The binder covers a largely helical face of a HEAT repeat protein from Planctomycetia, where exposed aromatic side chains lie among basic residues and short polar loops.

Target sequence: MIEWTGFPGLKGEIATVALEDKLVEWDGKSAEFLRDVYERSVEGEHFLDDLFPLLTEPKFQTAATWLLKRHLDEGHSISGTQKAALIRSLKSLDDWESKLHALQCLPHLSITRGQAKPTAVFLRHCLQEKNKFVRAWAYGGFHLLSEQHEDYREEATERIAWAVEHESPSIRARIRQVRRTR

Starting binder sequence: GDDFDDDDDDNDDDERFEKLLKKLKKLLKKMIKKLRKGKNVDDLEEELDQLMYKLFFFYNEFGDVKMFETFQDELDDLEFEFQDLEDDDDDDSD

Predicted complex (target, then binder):
């Protein structure tokens, strides 16, 4: 507990292990480990407040982006301030897993006009990635951005038309899936 | 959960993921065969879309990065063959 509550008599956890300390043991690969951390941490009153600083920490960003994606997949929302922080963190993501996790957050988000440009910059960088699933989700993300912001519709149409001719069936499958989601 | 970890089926989840991978590889090979015969693959795209959705869902829940990397290598090989055949469509008209 971060808040003073008179600790004797609290049920469950008298001294909460910080989220960062839970993540130190991660092998960098196991999704089961991260799922267990999420399940133990999500009930904490300050889960998101503890999570968001980790998004820009190279040691923790892969785990932190996974946890955020899982949170949104579970139907939870984030605040406008937290959404802005996520969008600001996109340029700091280093590895393909962190990028993929962040791309997987986008279907859950309403992108404001001020957030559209940094989102598009991130998407353009992801379209150049070697990893085909990062590219697949980036095409999907461009489609979603263009549905929210007409200024990007021409670019999204052009990039998707190119992808239909030059990207692999699995990437095209993601594009079709995203176009079906309302 | 009261008395069991709902995730004690880790071996079963890995088997389900591997079965989905096998289904995807089989579907891609089927699509490749249709392209070699000069046929389109539009009727198989819905099945492909469903398999890709399921694979990403299971990867996000249960996947190991190593297993996913191996999957990507195998997928890359099959999809390269698929795209090579697509590029040859104009050459199939004898």
């Amino acid at each position: 507990m971060i808040e003073w509550t008179g600790f004797p008599g609290l049920k469950g956890e008298i001294a909460t292990v910080a989220l960062e300390d839970k993540l130190v043991e991660w092998d960098g690969k196991s999704a089961e480990f991260l799922r267990d951390v999420y399940e133990r941490s999500v009930e904490g009153e300050h889960f998101l407040d503890d999570l968001f600083p980790l998004l820009t920490e190279p040691k923790f960003q892969t785990a932190a982006t996974w946890l955020l994606k899982r949170h949104l997949d579970e139907g939870h929302s984030i605040s406008g301030t937290q959404k802005a922080a996520l969008i600001r963190s996109l340029k700091s993501l280093d590895d393909w897993e962190s990028k993929l996790h962040a791309l997987q957050c986008l279907p859950h988000l309403s992108i404001t006009r001020g957030q559209a440009k940094p989102t598009a910059v991130f998407l353009r960088h992801c379209l150049q990635e070697k990893n085909k699933f990062v590219r697949a989700w980036a095409y999907g993300g461009f489609h979603l951005l263009s549905e929210q912001h007409e200024d990007y519709r021409e670019e999204a149409t052009e990039r998707i038309a190119w992808a239909v001719e030059h990207e692999s069936p699995s990437i095209r499958a993601r594009i079709r899936q995203v176009r079906r989601t309302r | 959960g009261d008395d069991f970890d709902d995730d004690d089926d880790d071996n079963d989840d890995d088997e389900r993921f591997e079965k989905l991978l096998k289904k995807l590889k089989k579907l891609l090979k089927k699509m490749i065969k249709k392209l070699r015969k000069g046929k389109n693959v539009d009727d198989l795209e819905e099945e492909l879309d469903q398999l890709m959705y399921k694979l990403f869902f299971f990867y996000n829940e249960f996947g190991d990065v190593k297993m996913f990397e191996t999957f990507q290598d195998e997928l890359d090989d099959l999809e390269f063959e698929f795209q090579d055949l697509e590029d040859d469509d104009d050459d199939d008209s004898d």

The binder's second helix runs from target R176 and R180, past F133 and W137, to K69 and R70. Its third helix returns over target W96, F133 and K132 to the S168, P169 and S170 stretch. All structures and binding outcomes here are predictions, with no measured affinity behind them.

Each candidate makes a few swaps in the binder and is compared with the template, the best design so far, which is initially the starting sequence.

## Candidate 1: three changes on the third helix

What follows from Y59F+L75F+E79L+E86D? The calculation strongly disfavors it and finds no reliable pose. In the template, binder E79 forms a salt bridge with target K132 and hydrogen bonds with S168 and S170, none of which a leucine side chain can make. That is a plausible cause, although the swaps also enlarge L75 beside target F133, shorten E86 opposite target R172 and remove the Y59 hydroxyl.

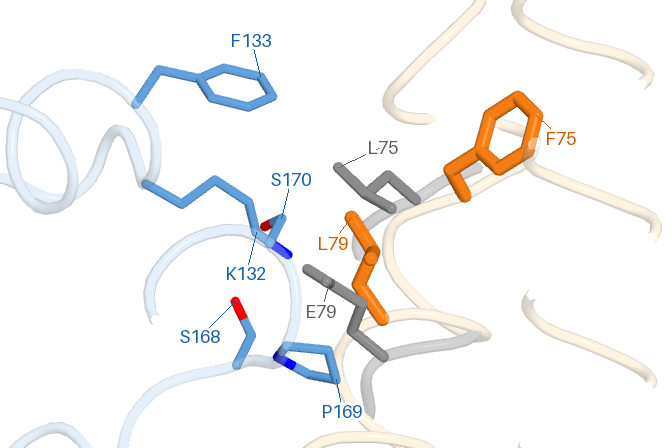
E79L and L75F, laid onto the earlier pose near target K132, F133 and S168 to S170, with old side chains gray, new ones orange and target residues blue. In every panel, a dashed line is a polar contact in that particular model; the description keeps to bonds found in a majority of the models.

## Candidate 2: positions 53 and 75

How does Y53I+L75R fare? It comes out far behind in the prediction, with no dependable placement. Binder Y53 rests against target Q177, and L75 against F133. Arginine would put a charge on that aromatic contact, close to the positive target K132, while isoleucine has less reach than tyrosine. Either could contribute.

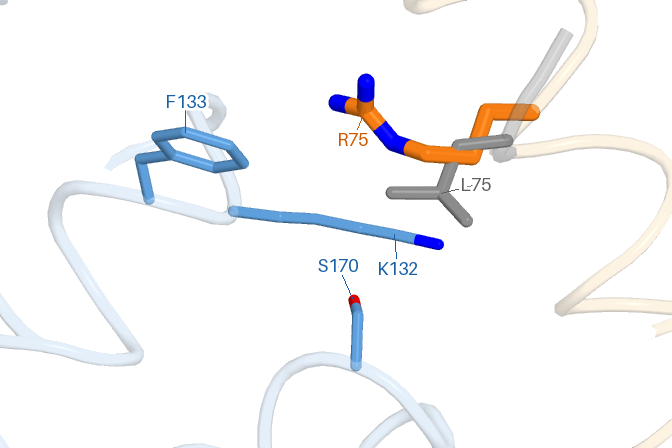
L75R beside target K132, F133 and S170.

## Candidate 3: along the second helix

What if the binder takes E46D+L48Y+D49I+M52W? The set is predicted to be highly deleterious, and the binder's position becomes uncertain. Isoleucine cannot keep the salt bridges from D49 to target R176 and R180, and E46, another partner of R180, is shortened. Binder L48 and M52 both lie against the small target A173, where large rings may be hard to fit.

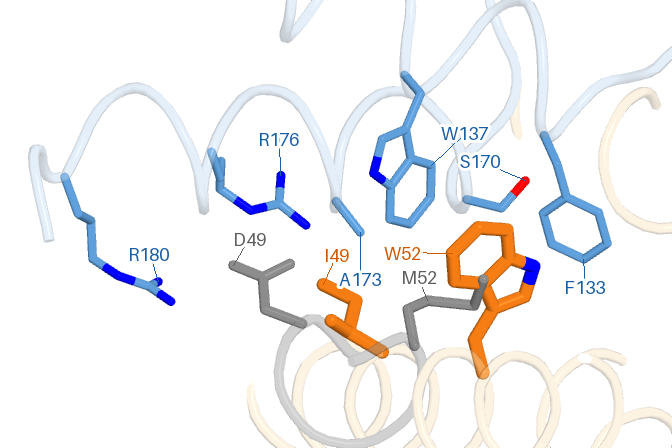
M52W and D49I with target F133, W137, S170, A173, R176 and R180.

## Candidate 4: an added hydroxyl and a shorter acid

Does F68Y+E79D change the picture? It is far inferior by the score. Binder F68 nestles against target W96 and F133, whereas tyrosine only grazes F133. D79 keeps the K132 salt bridge and hydrogen bonds to both target serines, but loses the snug fit against S170 and the bond to its backbone. The bridge from binder E45 to target R176 also goes. Keeping side chains chemically similar does not ensure the same fit.

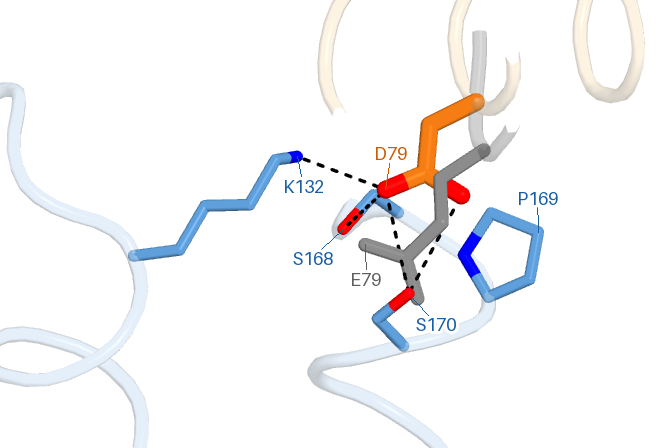
E79D with target K132, S168, P169 and S170.

## Candidate 5: charges at 72 and 79

What does Q72E+E79R do? It is predicted to be very harmful, leaving no trustworthy pose. Binder Q72, which hydrogen bonds to target N131 and touches F133, becomes an acid. Position 79 turns positive beside target K132, so an attraction probably becomes a repulsion.

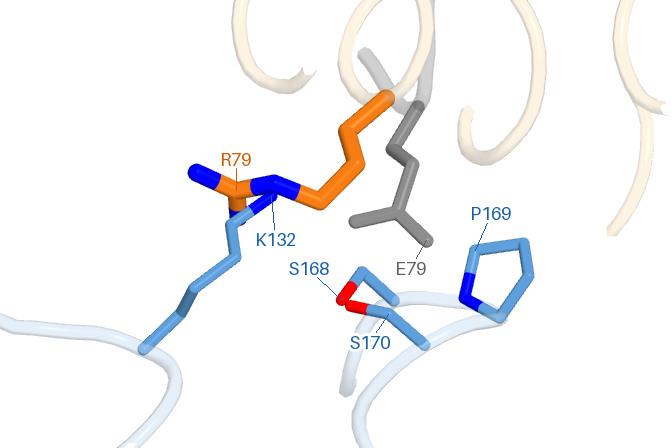
E79R laid onto the earlier pose, near target K132 and S168 to S170.

## Candidate 6: neutral residues at 45 and 79

And if two acids are neutralized, with E45Q+E79L? The candidate falls far behind in the prediction and cannot be placed with confidence. Glutamine resembles binder E45 in shape but lacks the charge to pair with target R176. Leucine gives up the polar bonds to target K132, S168 and S170. Both helices thus lose a likely anchor.

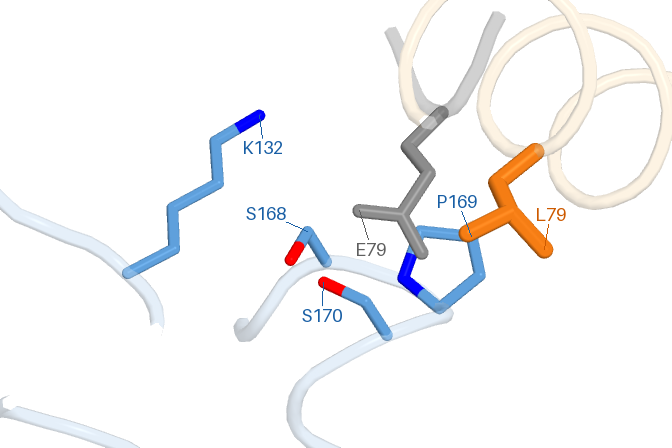
E79L facing target K132, S168, P169 and S170.

## Candidate 7: the face of the third helix

How is F71M+Q72Y+L75Y+F82D judged? It is heavily disfavored by the calculation, which settles on no clear pose. Binder F71, Q72 and L75 all meet target F133, so these swaps reshape much of that ring's surroundings. F82D also replaces an aromatic cover for target P169 with a small charged group. Crowding and lost nonpolar contact are both possible explanations.

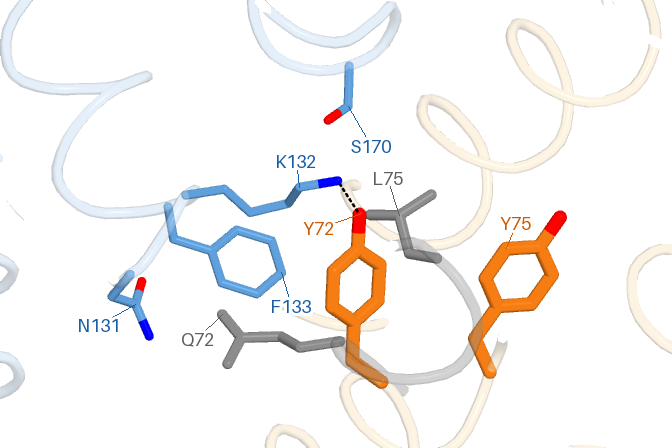
Q72Y and L75Y near target N131, K132, F133 and S170.

## Candidate 8: two alanines and two outlying swaps

Where does D10T+F56A+Q83A+D94N land? Far below the template by the score, and without a credible pose. Binder D10 and D94 have no lasting hold on the target, so suspicion falls on the alanines. One removes the F56 ring from target F133 and W137. The other removes the Q83 amide that bonds to the backbone of target H166 and E167.

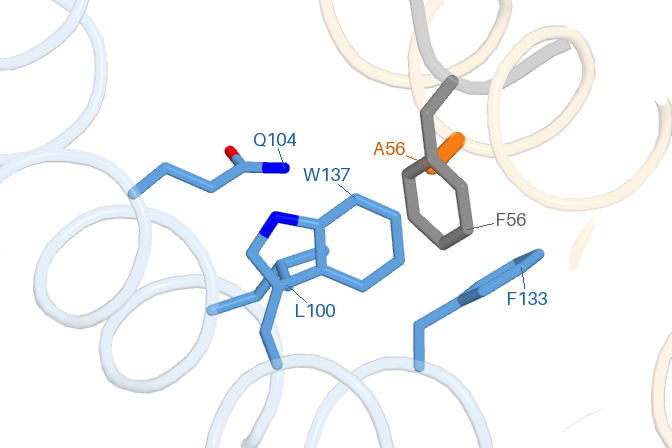
F56A with target L100, Q104, F133 and W137.

## Candidate 9: around the rim

What comes of D13F+D42E+D64N+Q72R? It is predicted to be beneficial and becomes the template. Binder F13 brushes target R35, N64 sits closer against target K29 than aspartate did, and E42 stays clear of the interface. R72 gives up glutamine's contacts with target N131 and F133 and forms no stable replacement in this model. These contacts do not readily explain the gain, and no single swap can claim it.

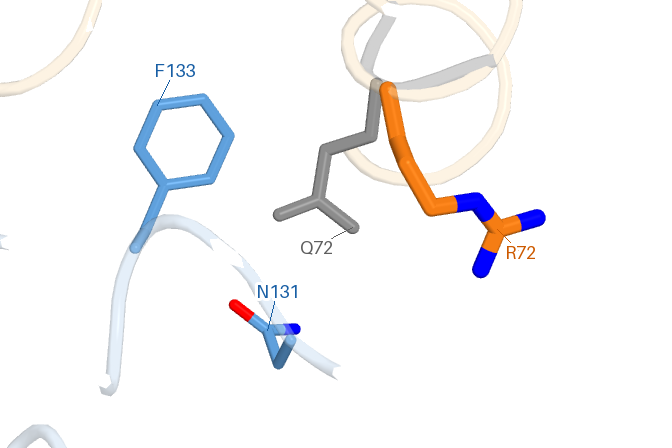
Q72R beside target N131 and F133.

## Candidate 10: the first and second helices

On this new template, what does L35I+D43I+E45S+F56A bring? It comes out far behind in the prediction, with no convincing pose. Binder L35 and D43 make no regular target contact. Serine at 45, however, cannot form the salt bridge to target R176, and alanine at 56 vacates a nonpolar patch of target L100, F133 and W137. Both F56A candidates fare poorly, suggesting that the ring matters.

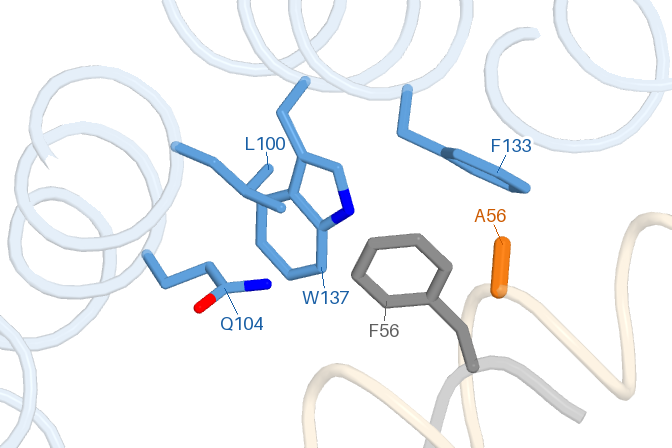
F56A opposite target L100, Q104, F133 and W137.

## Candidate 11: two glutamates shortened

What happens when charge is kept and length is cut, in E45D+E79D? The pair is predicted to be severely deleterious, and no firm pose emerges. Each acid loses just one methylene group. The likely lesson is that reach matters along with charge, for binder 45 toward target R176, for binder 79 toward target K132 and the serines, or for both.

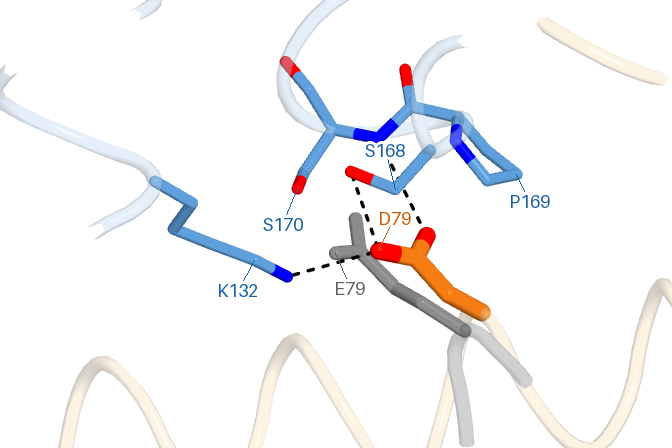
E79D near target K132 and S168 to S170.

## Candidate 12: valine and glycine

How does the calculation treat E61V+E79G? It disfavors the pair by a wide margin and leaves the pose unresolved. Valine cannot continue the salt bridge from binder E61 to target R70. Glycine removes the entire side chain that links target K132 with S168 and S170, and it may also loosen the binder's helix.

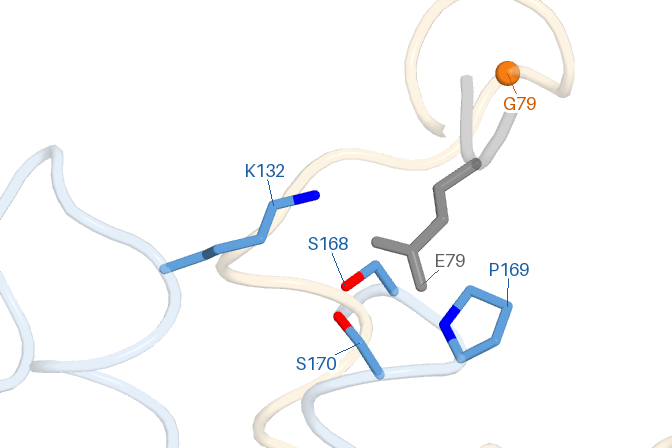
E79G laid onto the earlier pose, with target K132, S168, P169 and S170.

## Candidate 13: positions 41 and 55

What is the effect of V41T+L55M? It is superior by the score, and both swaps are carried into the template. Binder 41 stays away from the target as either residue. L55 has no consistent contact, but the longer, flexible methionine reaches target F133. Binder N60 also gains contact with target K69, and L75 with K132, while N64 leaves K29. Fuller burial of F133 is an attractive explanation, though M55 is never tested alone.

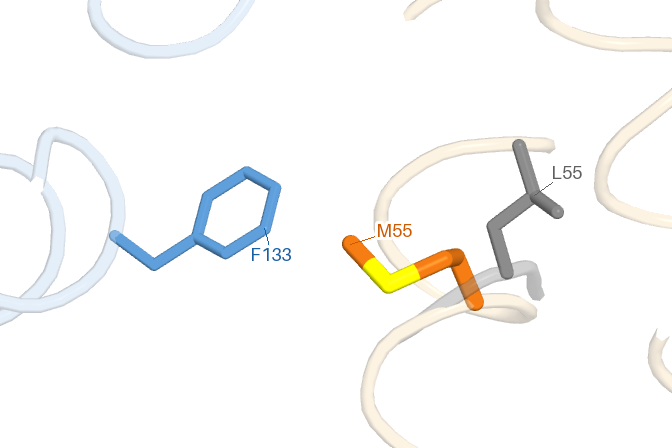
L55M next to target F133.

## Candidate 14: neighbors at 79 and 83

With that template in place, how does E79D+Q83A compare? It is predicted to be very harmful. D79 keeps the polar bonds, even the one to the backbone of target S170, but no longer fits closely against P169 and S170. A83 loses glutamine's bonds to the target H166 and E167 backbone. Binder D49 also parts from target R176, and new contacts nearby, including D49 with R174, apparently do not compensate.

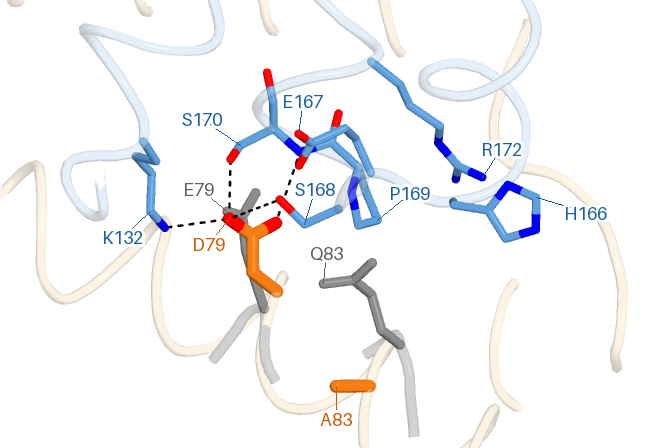
E79D and Q83A with target K132, H166 to S170, and R172.

## Candidate 15: a tryptophan and three amides

What about M52W+Y59N+E61Q+E79N? It is greatly inferior by the score, with no reliable arrangement on the target. The amides at binder 61 and 79 can hydrogen bond but cannot form salt bridges to target R70 and K132. N59 may be too short for tyrosine's bond to target E97, and W52 may crowd target S170.

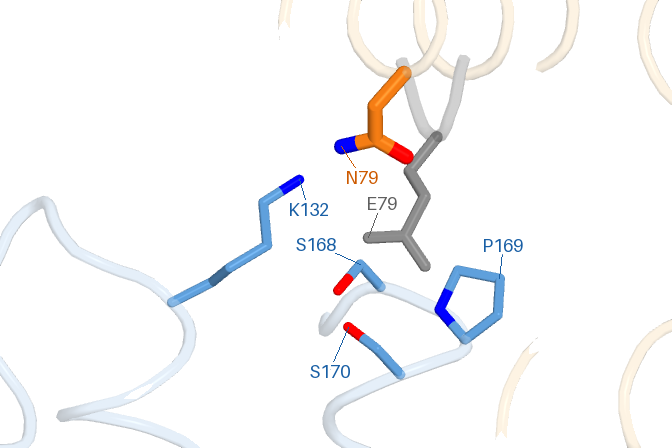
E79N beside target K132, S168, P169 and S170.

## Candidate 16: aspartates at 46 and 79

Which way does E46D+E79D go? The prediction puts it far behind. Binder E46 has no persistent contact in this template, and aspartate gains a salt bridge to target R180. Yet D79, while still bonded to target K132 and both serines, loses close contact with P169 and S170 and the S170 backbone bond. Binder M55 also leaves target F133, and N60 leaves K69. An added salt bridge need not outweigh a looser fit.

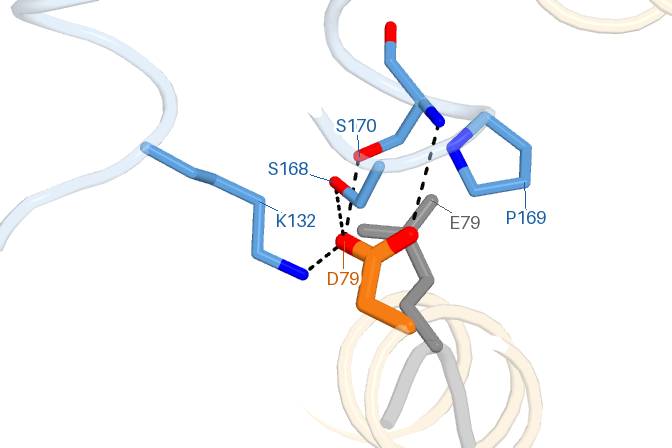
E79D opposite target K132 and S168 to S170.

## Candidate 17: positions 59 and 79

How does Y59L+E79D turn out? The calculation strongly disfavors it. Leucine loses the hydrogen bond from binder Y59 to target E97, and D79 retains only its links to target K132 and S168. Binder M55, N60 and F62 slip away from their partners too, although L75 now touches target S170. Wherever aspartate at 79 yields a pose, it lacks glutamate's close fit against S170, which suggests that it is too short.

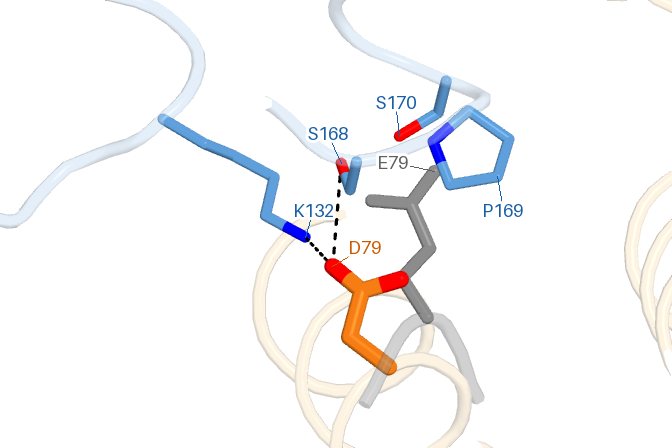
E79D shown against target K132, S168, P169 and S170.

## Candidate 18: positions 49 and 53

What does D49N+Y53V mean for the design? It is predicted to be highly deleterious. Binder N49 trades the salt bridges with target R176 and R180 for a hydrogen bond to Q177, which V53 hardly reaches. Binder E46 picks up R180 and M52 meets F133, but L48 loses target A173 and N60 loses K69. A neutral amide seems a poor match for the arginine pair, though the missing tyrosine may share the blame.

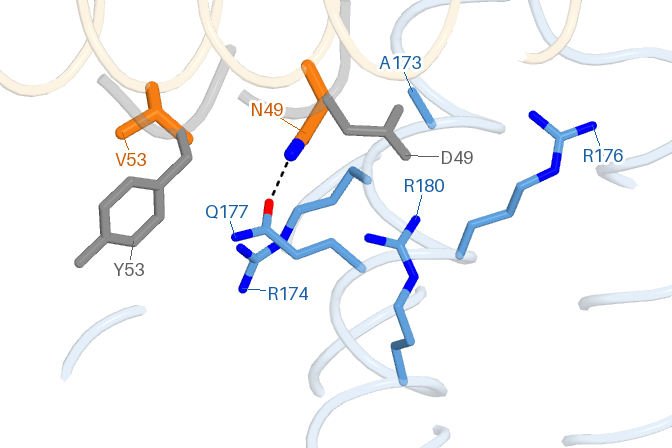
D49N and Y53V with target A173, R174, R176, Q177 and R180.

## What the predictions favor

The best design overall is candidate 13, carrying D13F+V41T+D42E+L55M+D64N+Q72R. It comes out far ahead of the start in the prediction, with a confidently modelled interface in which binder R72 does lie against target N131 and F133.

Final binder sequence: GDDFDDDDDDNDFDERFEKLLKKLKKLLKKMIKKLRKGKNTEDLEEELDQLMYKMFFFYNEFGNVKMFETFRDELDDLEFEFQDLEDDDDDDSD

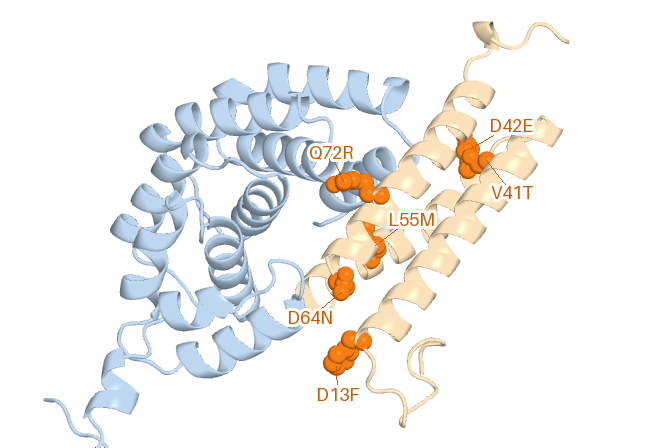
The whole final complex, with the target pale blue, the binder pale orange and side chains that differ from the start as orange spheres.

Because swaps always come in groups, the preference at any one position is an inference. The predictions favor a nonpolar core around target F133, supplied by binder M55, F56, F68, F71 and L75, with F56 extending to W137 and F68 to W96. Binder L48 and F82 cover target P169.

Around that core, they favor acids that reach the target's basic residues: binder E45 and D49 for R176, D49 for R180, E61 for R70, D76 and E79 for K132, and E86 for R172. Glutamate at 79 has the most support, since it combines charge, hydrogen bonds and a close fit to target S168 to S170, and every candidate replacing it falls far behind. Binder Y59 and Q83 add hydrogen bonds to target E97 and to the H166 and E167 backbone.

The changes to avoid, on these predictions, are shortening or neutralizing the acids at 45, 49 and 79, stripping the ring from 56, and putting bulkier side chains at 52 or 75. The favored swaps lie mostly at positions with little previous target contact and leave the established core and salt bridges in place.